# Mutating a minibinder against putative 3-methyladenine DNA glycosylase

The target is putative 3-methyladenine DNA glycosylase: MTLPAAFYERDTVTVAKDLLGCLLVHREEVTTAGRIVEVEAYLRGDPAAHSYRGTTKRNRVMFGPAGHAYVYRIYGLHTCVNVVTGTEGAGEAVLVRALEPVVGLDLMQARRGTDDPLSLASGPGKLTQALGITMDLNGTSLRDGPLQVRSPANPPELQPENIVQTTRVGITKAADLPLRFYLKGSRYVSRR

The starting binder is: MMTYHEFIDALIDILMESENFEKTARLLRKIEKKFAKVFKKGSDDNSEFFERLYEEFLESLKKQ

All structures and outcomes here are computed from a model, so they are plausible predictions that no measurement has checked.

## The binder's first two helices

What do F21D, R29K and A36N do to the starting binder? In helix 2, F21 rests on target R35 and V102, R29 hydrogen-bonds to the target's P101 backbone and meets its L105, and A36 grazes target D106.

Prediction: Computed binding drops sharply, and no reliable complex emerges. Trading an aromatic ring for a charge beside a valine may be costly, though the mutations are not tested separately. The starting binder remains the parent sequence, the best design so far and the basis for the next mutant.

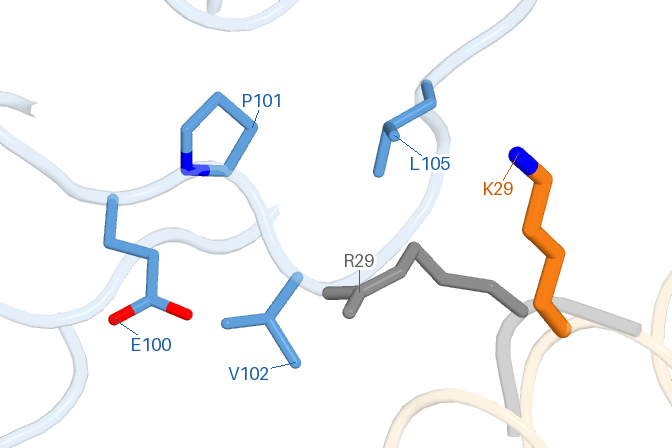
R29K near target E100, P101, V102 and L105, with the old side chain gray, the new one orange and target residues blue. In every panel, a dashed line is a polar contact in that particular model; the text counts only contacts that most of the models share.

How does the binder fare with Y4H, F39I and K41Y? Y4, in helix 1, lies against target V30 and hydrogen-bonds to the target's T31 backbone. F39 and K41, in helix 2, make no lasting contact.

Prediction: This mutant ranks far worse. H4 only brushes target E29, while I39 and Y41 stay unengaged. Histidine probably lacks tyrosine's reach, and a new salt bridge from binder D9 to target R150 does not compensate.

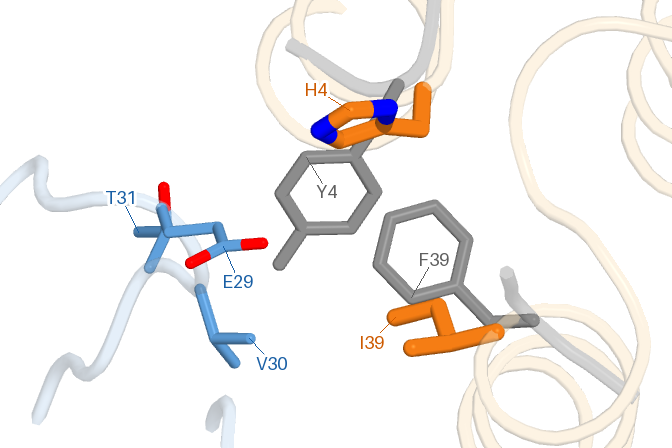
Y4H and F39I with target E29, V30 and T31.

What follows from H5R, K41A and F49E? H5 leans on target R27 and hydrogen-bonds to the target's E28 backbone. Neither K41 nor F49, in helix 3, holds the target steadily.

Prediction: The ranking hardly moves, and the parent sequence stays. R5 keeps both contacts and adds a hydrogen bond to target T31, while binder I12 loses target L23. Repulsion between R5 and target R27 may offset the added bond.

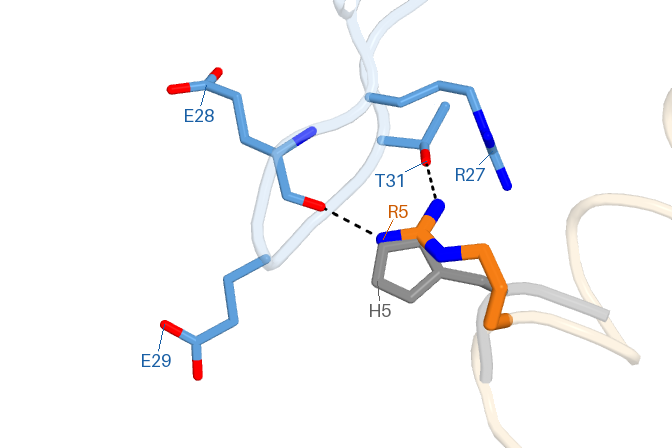
H5R beside target R27, E28, E29 and T31.

What about E19P, E32S and D45N? E32, in helix 2, touches target V103 and hydrogen-bonds to the target's G104 backbone. In the binder's loops, E19 skims target N154 and D45 has no regular partner.

Prediction: Computed binding is essentially unchanged, and the mutations are not kept. S32 lets go of the target, while P19 and N45 behave like their predecessors. New packing by binder L28, A36 and F39 on target V102, D106 and V30, respectively, may balance the loss.

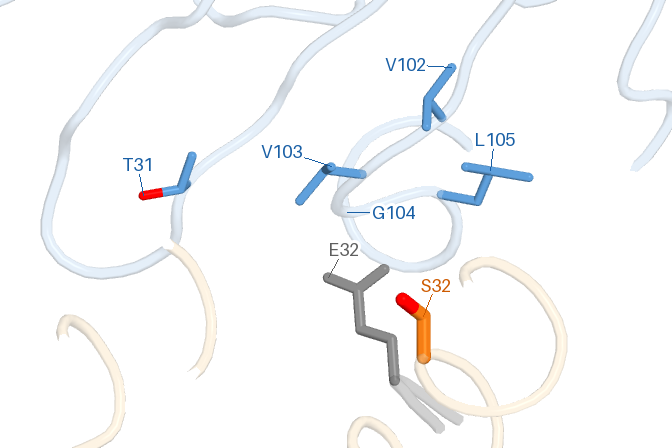
E32S with target V102, V103, G104 and L105.

## Around target L23, V102 and V103

What happens when helix 2 takes F21Y, L28W and E32F? F21 contacts target R35 and V102. L28 and E32 both meet target V103, and E32 also bonds to the target's G104 backbone.

Prediction: The mutant comes out far behind, with no convincing placement on the target. All three side chains grow, which suggests crowding on this face of the helix.

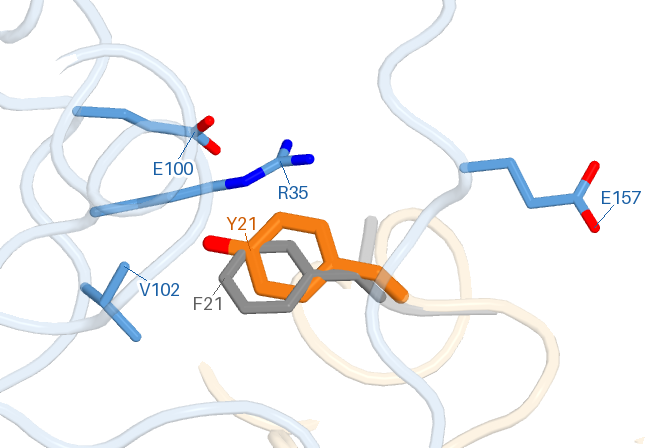
F21Y among target R35, E100, V102 and E157.

How do L15K, E17Q and L28I compare with the parent sequence? In helix 1, L15 and E17 lightly touch target V102 and A153, respectively, while L28 sits against target V103.

Prediction: Computed binding falls steeply, and the binder's position is uncertain. Lysine may bring charge into a nonpolar patch, and beta-branched isoleucine may suit the helix less than leucine.

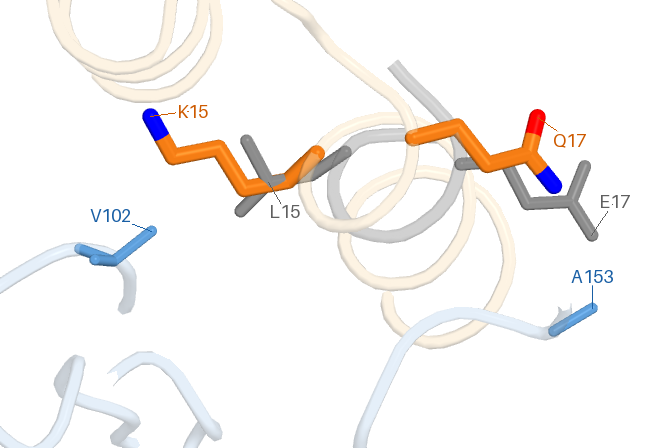
L15K and E17Q with target V102 and A153.

What is the effect of Y4W, I12N and M16A in helix 1? Y4 engages target V30 and T31, and I12 covers target L23 and V103. M16 lies along target L23, S151 and P152, its backbone bonded to that of target A153.

Prediction: The design ranks much worse and has no dependable docking. Polar asparagine and small alanine likely strip away the nonpolar cover on target L23, although tryptophan's bulk could also matter.

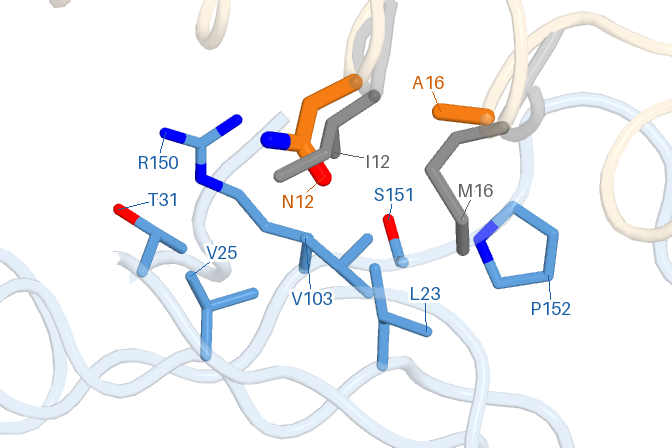
I12N and M16A, overlaid on the parent's pose, near target L23, V103, S151 and P152.

Where do E17A, E32D and K41A leave the binder? Of the old residues, only E32 has firm contacts, with target V103 and G104. E17 just reaches target A153.

Prediction: It lands far behind, without a trustworthy complex. The contacts offer no clear explanation.

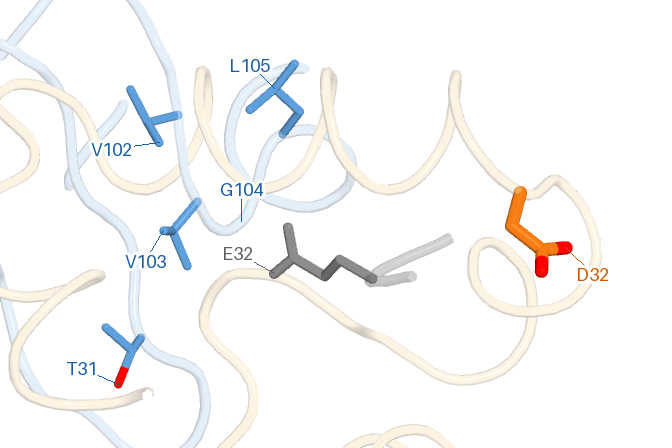
E32D, superimposed on the parent's pose, beside target V103, G104 and L105.

What comes of L15R, L28F and K33N? L28 rests on target V103, while L15 and K33 make glancing contact with target V102 and D106, respectively.

Prediction: Computed binding goes down heavily, and the new contacts cannot be assigned. A charge at position 15 and a rigid ring at 28 could disturb the nonpolar packing beside the target's valines.

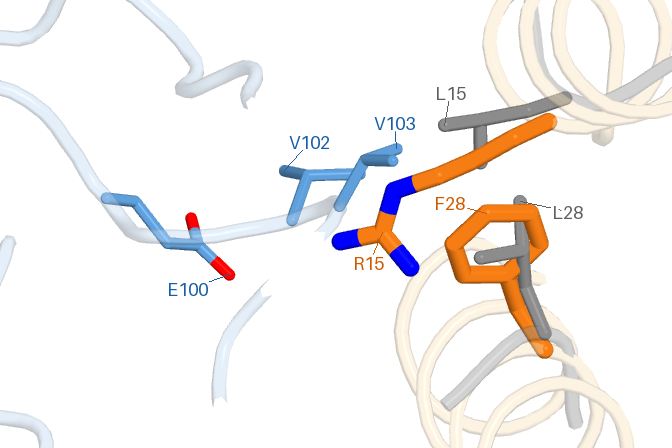
L28F and L15R near target E100, V102 and V103.

## Polar contacts and the neighboring packing

How does the binder respond to H5R, E22D and E32D? H5 contacts target R27 and E28. E22, in helix 2, forms a salt bridge with target R35 near the like-charged target E100, and E32 meets target V103 and G104.

Prediction: This mutant ranks better and becomes the parent sequence. Both aspartates preserve the glutamates' contacts, and R5 stays against target R27 but lacks the backbone bond. Binder A36 and F39 now settle on target D106 and V30. Shorter acids may let helix 2 sit closer, but no single mutation earns the credit: H5R also appeared in a neutral mutant, and E32D in a much poorer one.

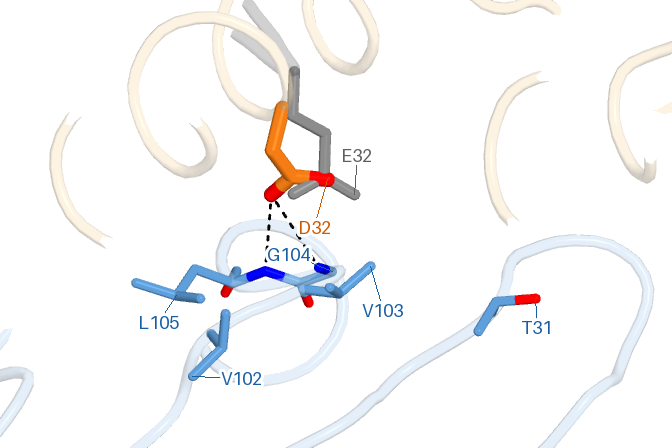
E32D with target T31, V102, V103, G104 and L105.

What do I8L, L15M and A36V do to this new parent sequence? I8, in helix 1, fits against target T31 and V103, L15 grazes target L23 and V102, and A36 touches target D106.

Prediction: The mutant ranks far worse, with no well-defined complex. Since all three positions stay nonpolar, side-chain shape is the likely problem.

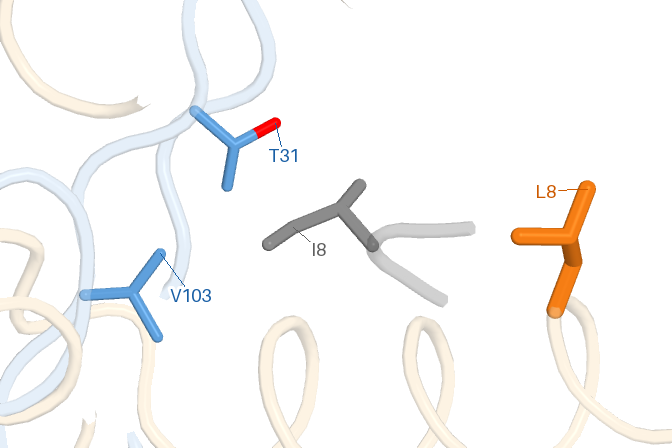
I8L, placed on the parent's pose, beside target T31 and V103.

What if the mutations are M16G, E17I and D32E? M16 spans target L23, R150, S151 and P152 and bonds to the target's A153 backbone. E17 has a backbone hydrogen bond with target N154, and D32 contacts target V103 and G104.

Prediction: Computed binding goes down greatly, leaving the placement unresolved. Glycine removes methionine's packing surface and tends to loosen helices, making it a plausible but unproven cause.

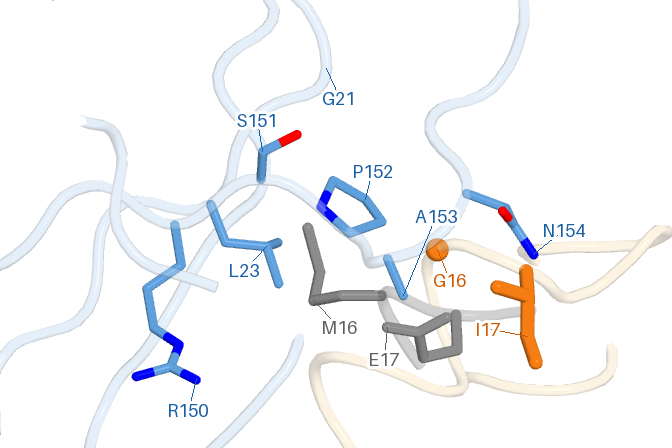
M16G and E17I with target L23 and the stretch from R150 to N154.

## The flanks at target D106, E29 and V30

How do D13N, L15A and K33E play out? D13, in helix 1, forms a salt bridge with target R150, as K33 does with target D106. L15 brushes target L23 and V102.

Prediction: The design comes out far behind and cannot be positioned reliably. Neutralizing one bridging charge and reversing the other probably spoils the electrostatic match, and alanine may leave a cavity.

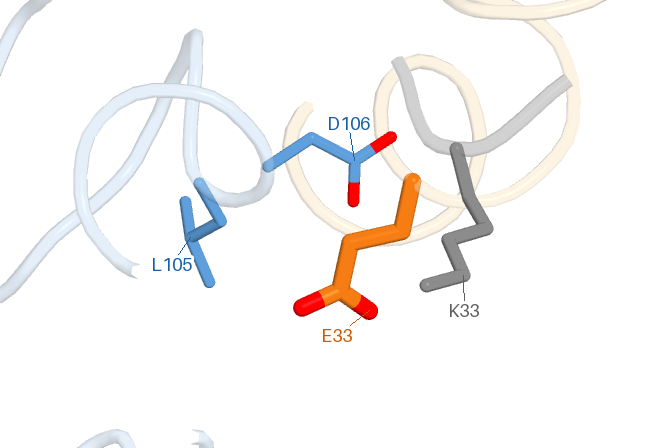
K33E beside target L105 and D106.

What changes with F39Y, D44P and N46A? F39 now lies against target E29 and V30, whereas the binder's loop residues D44 and N46 have no persistent target contact.

Prediction: Computed binding goes up, and all three mutations enter the parent sequence. Y39 keeps the ring's packing and adds a hydrogen bond to target E29, while P44 and A46 remain unengaged. Binder F35 gains target V30, and binder K40 bridges to target D106, though binder D32 and K41 lose their packing on target V103 and E29. The added hydroxyl may explain the gain, but a stiffer loop could contribute.

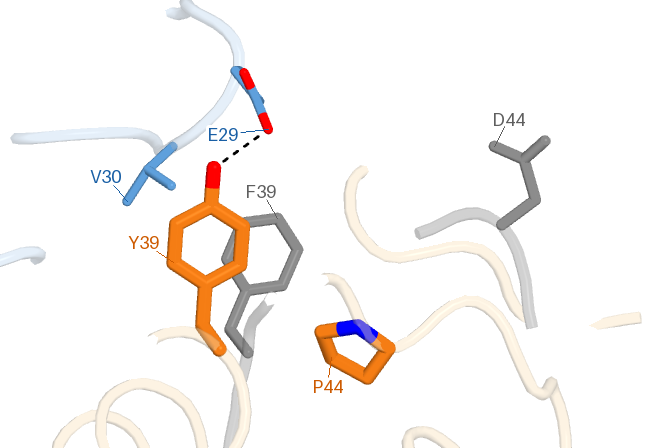
F39Y and D44P, shown with target E29 and V30.

Where does a mutant with R5W, D32Q and K40N rank? R5 rests on target R27 and bonds to the target's E28 backbone, D32 bonds to the target's G104 backbone, and K40 pairs with target D106.

Prediction: It ranks far worse. W5 keeps only the backbone bond, and N40 disengages. Q32 keeps its bond and adds target V102 and V103, and binder I12 and L28 gain packing. However, binder R29, K33 and F35 lose their contacts with target V102, D106 and V30, respectively. Losing the salt bridges to target D106 may outweigh the gains.

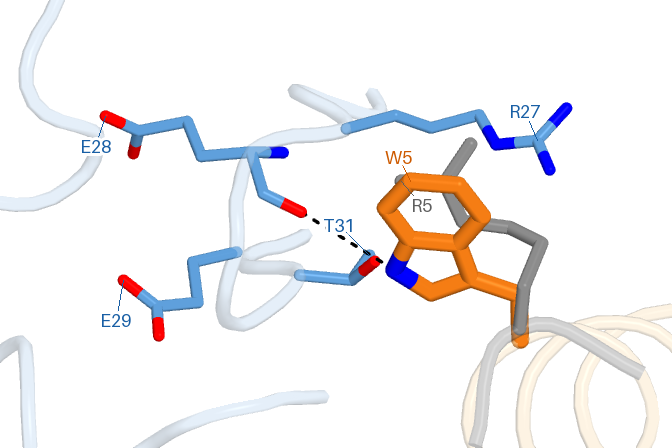
R5W near target R27, E28, E29 and T31.

What results from I8S, L15W and A25V? I8 sits against target T31 and V103. L15 skims target L23 and V102, and A25, in helix 2, just reaches that same valine.

Prediction: The mutant trails the parent sequence by a wide margin, with no credible bound arrangement. Serine probably gives up nonpolar packing, while the two larger residues may crowd target V102.

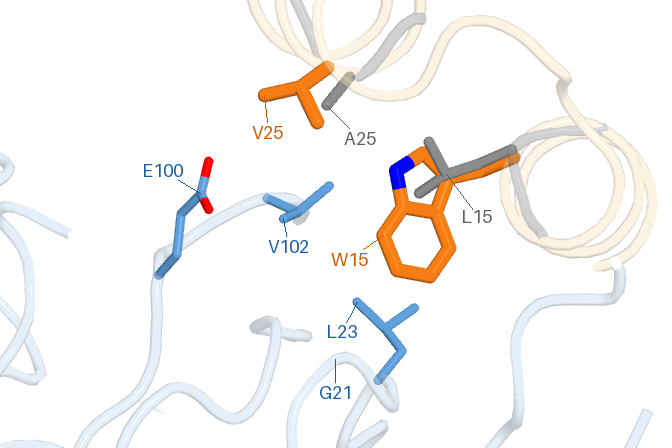
L15W and A25V, overlaid on the parent's pose, near target G21, L23, E100 and V102.

## The whole interface

The best design carries H5R, E22D, E32D, F39Y, D44P and N46A. It ranks far better than the start, and its interface is predicted with confidence.

Its sequence is: MMTYREFIDALIDILMESENFDKTARLLRKIDKKFAKVYKKGSPDASEFFERLYEEFLESLKKQ

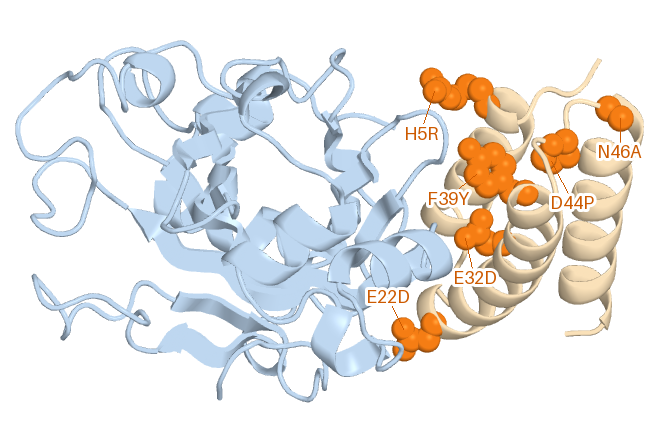
The final complex, with the target pale blue, the binder pale orange and side chains that differ from the start as orange spheres.

The predictions favor a nonpolar center, with binder I8, I12, M16 and F21 covering target L23, V102 and V103, and leucines retained at 15 and 28. Aromatic binder residues Y4, F35 and Y39 gather around target V30, with the tyrosines adding hydrogen bonds.

Around this center, they favor complementary charges. Binder D9, D13 and D22 face target R27, R150 and R35, respectively, binder R29 faces target E100, and binder K33 and K40 face target D106. Binder D32 bonds to the target's G104 backbone, although this position and position 5 appear to allow some variation.

Because the mutations come in groups, the cautions are inferences: avoid shrinking the central nonpolar residues or making them polar, adding bulk beside target V102 and V103, or removing the lysines facing target D106.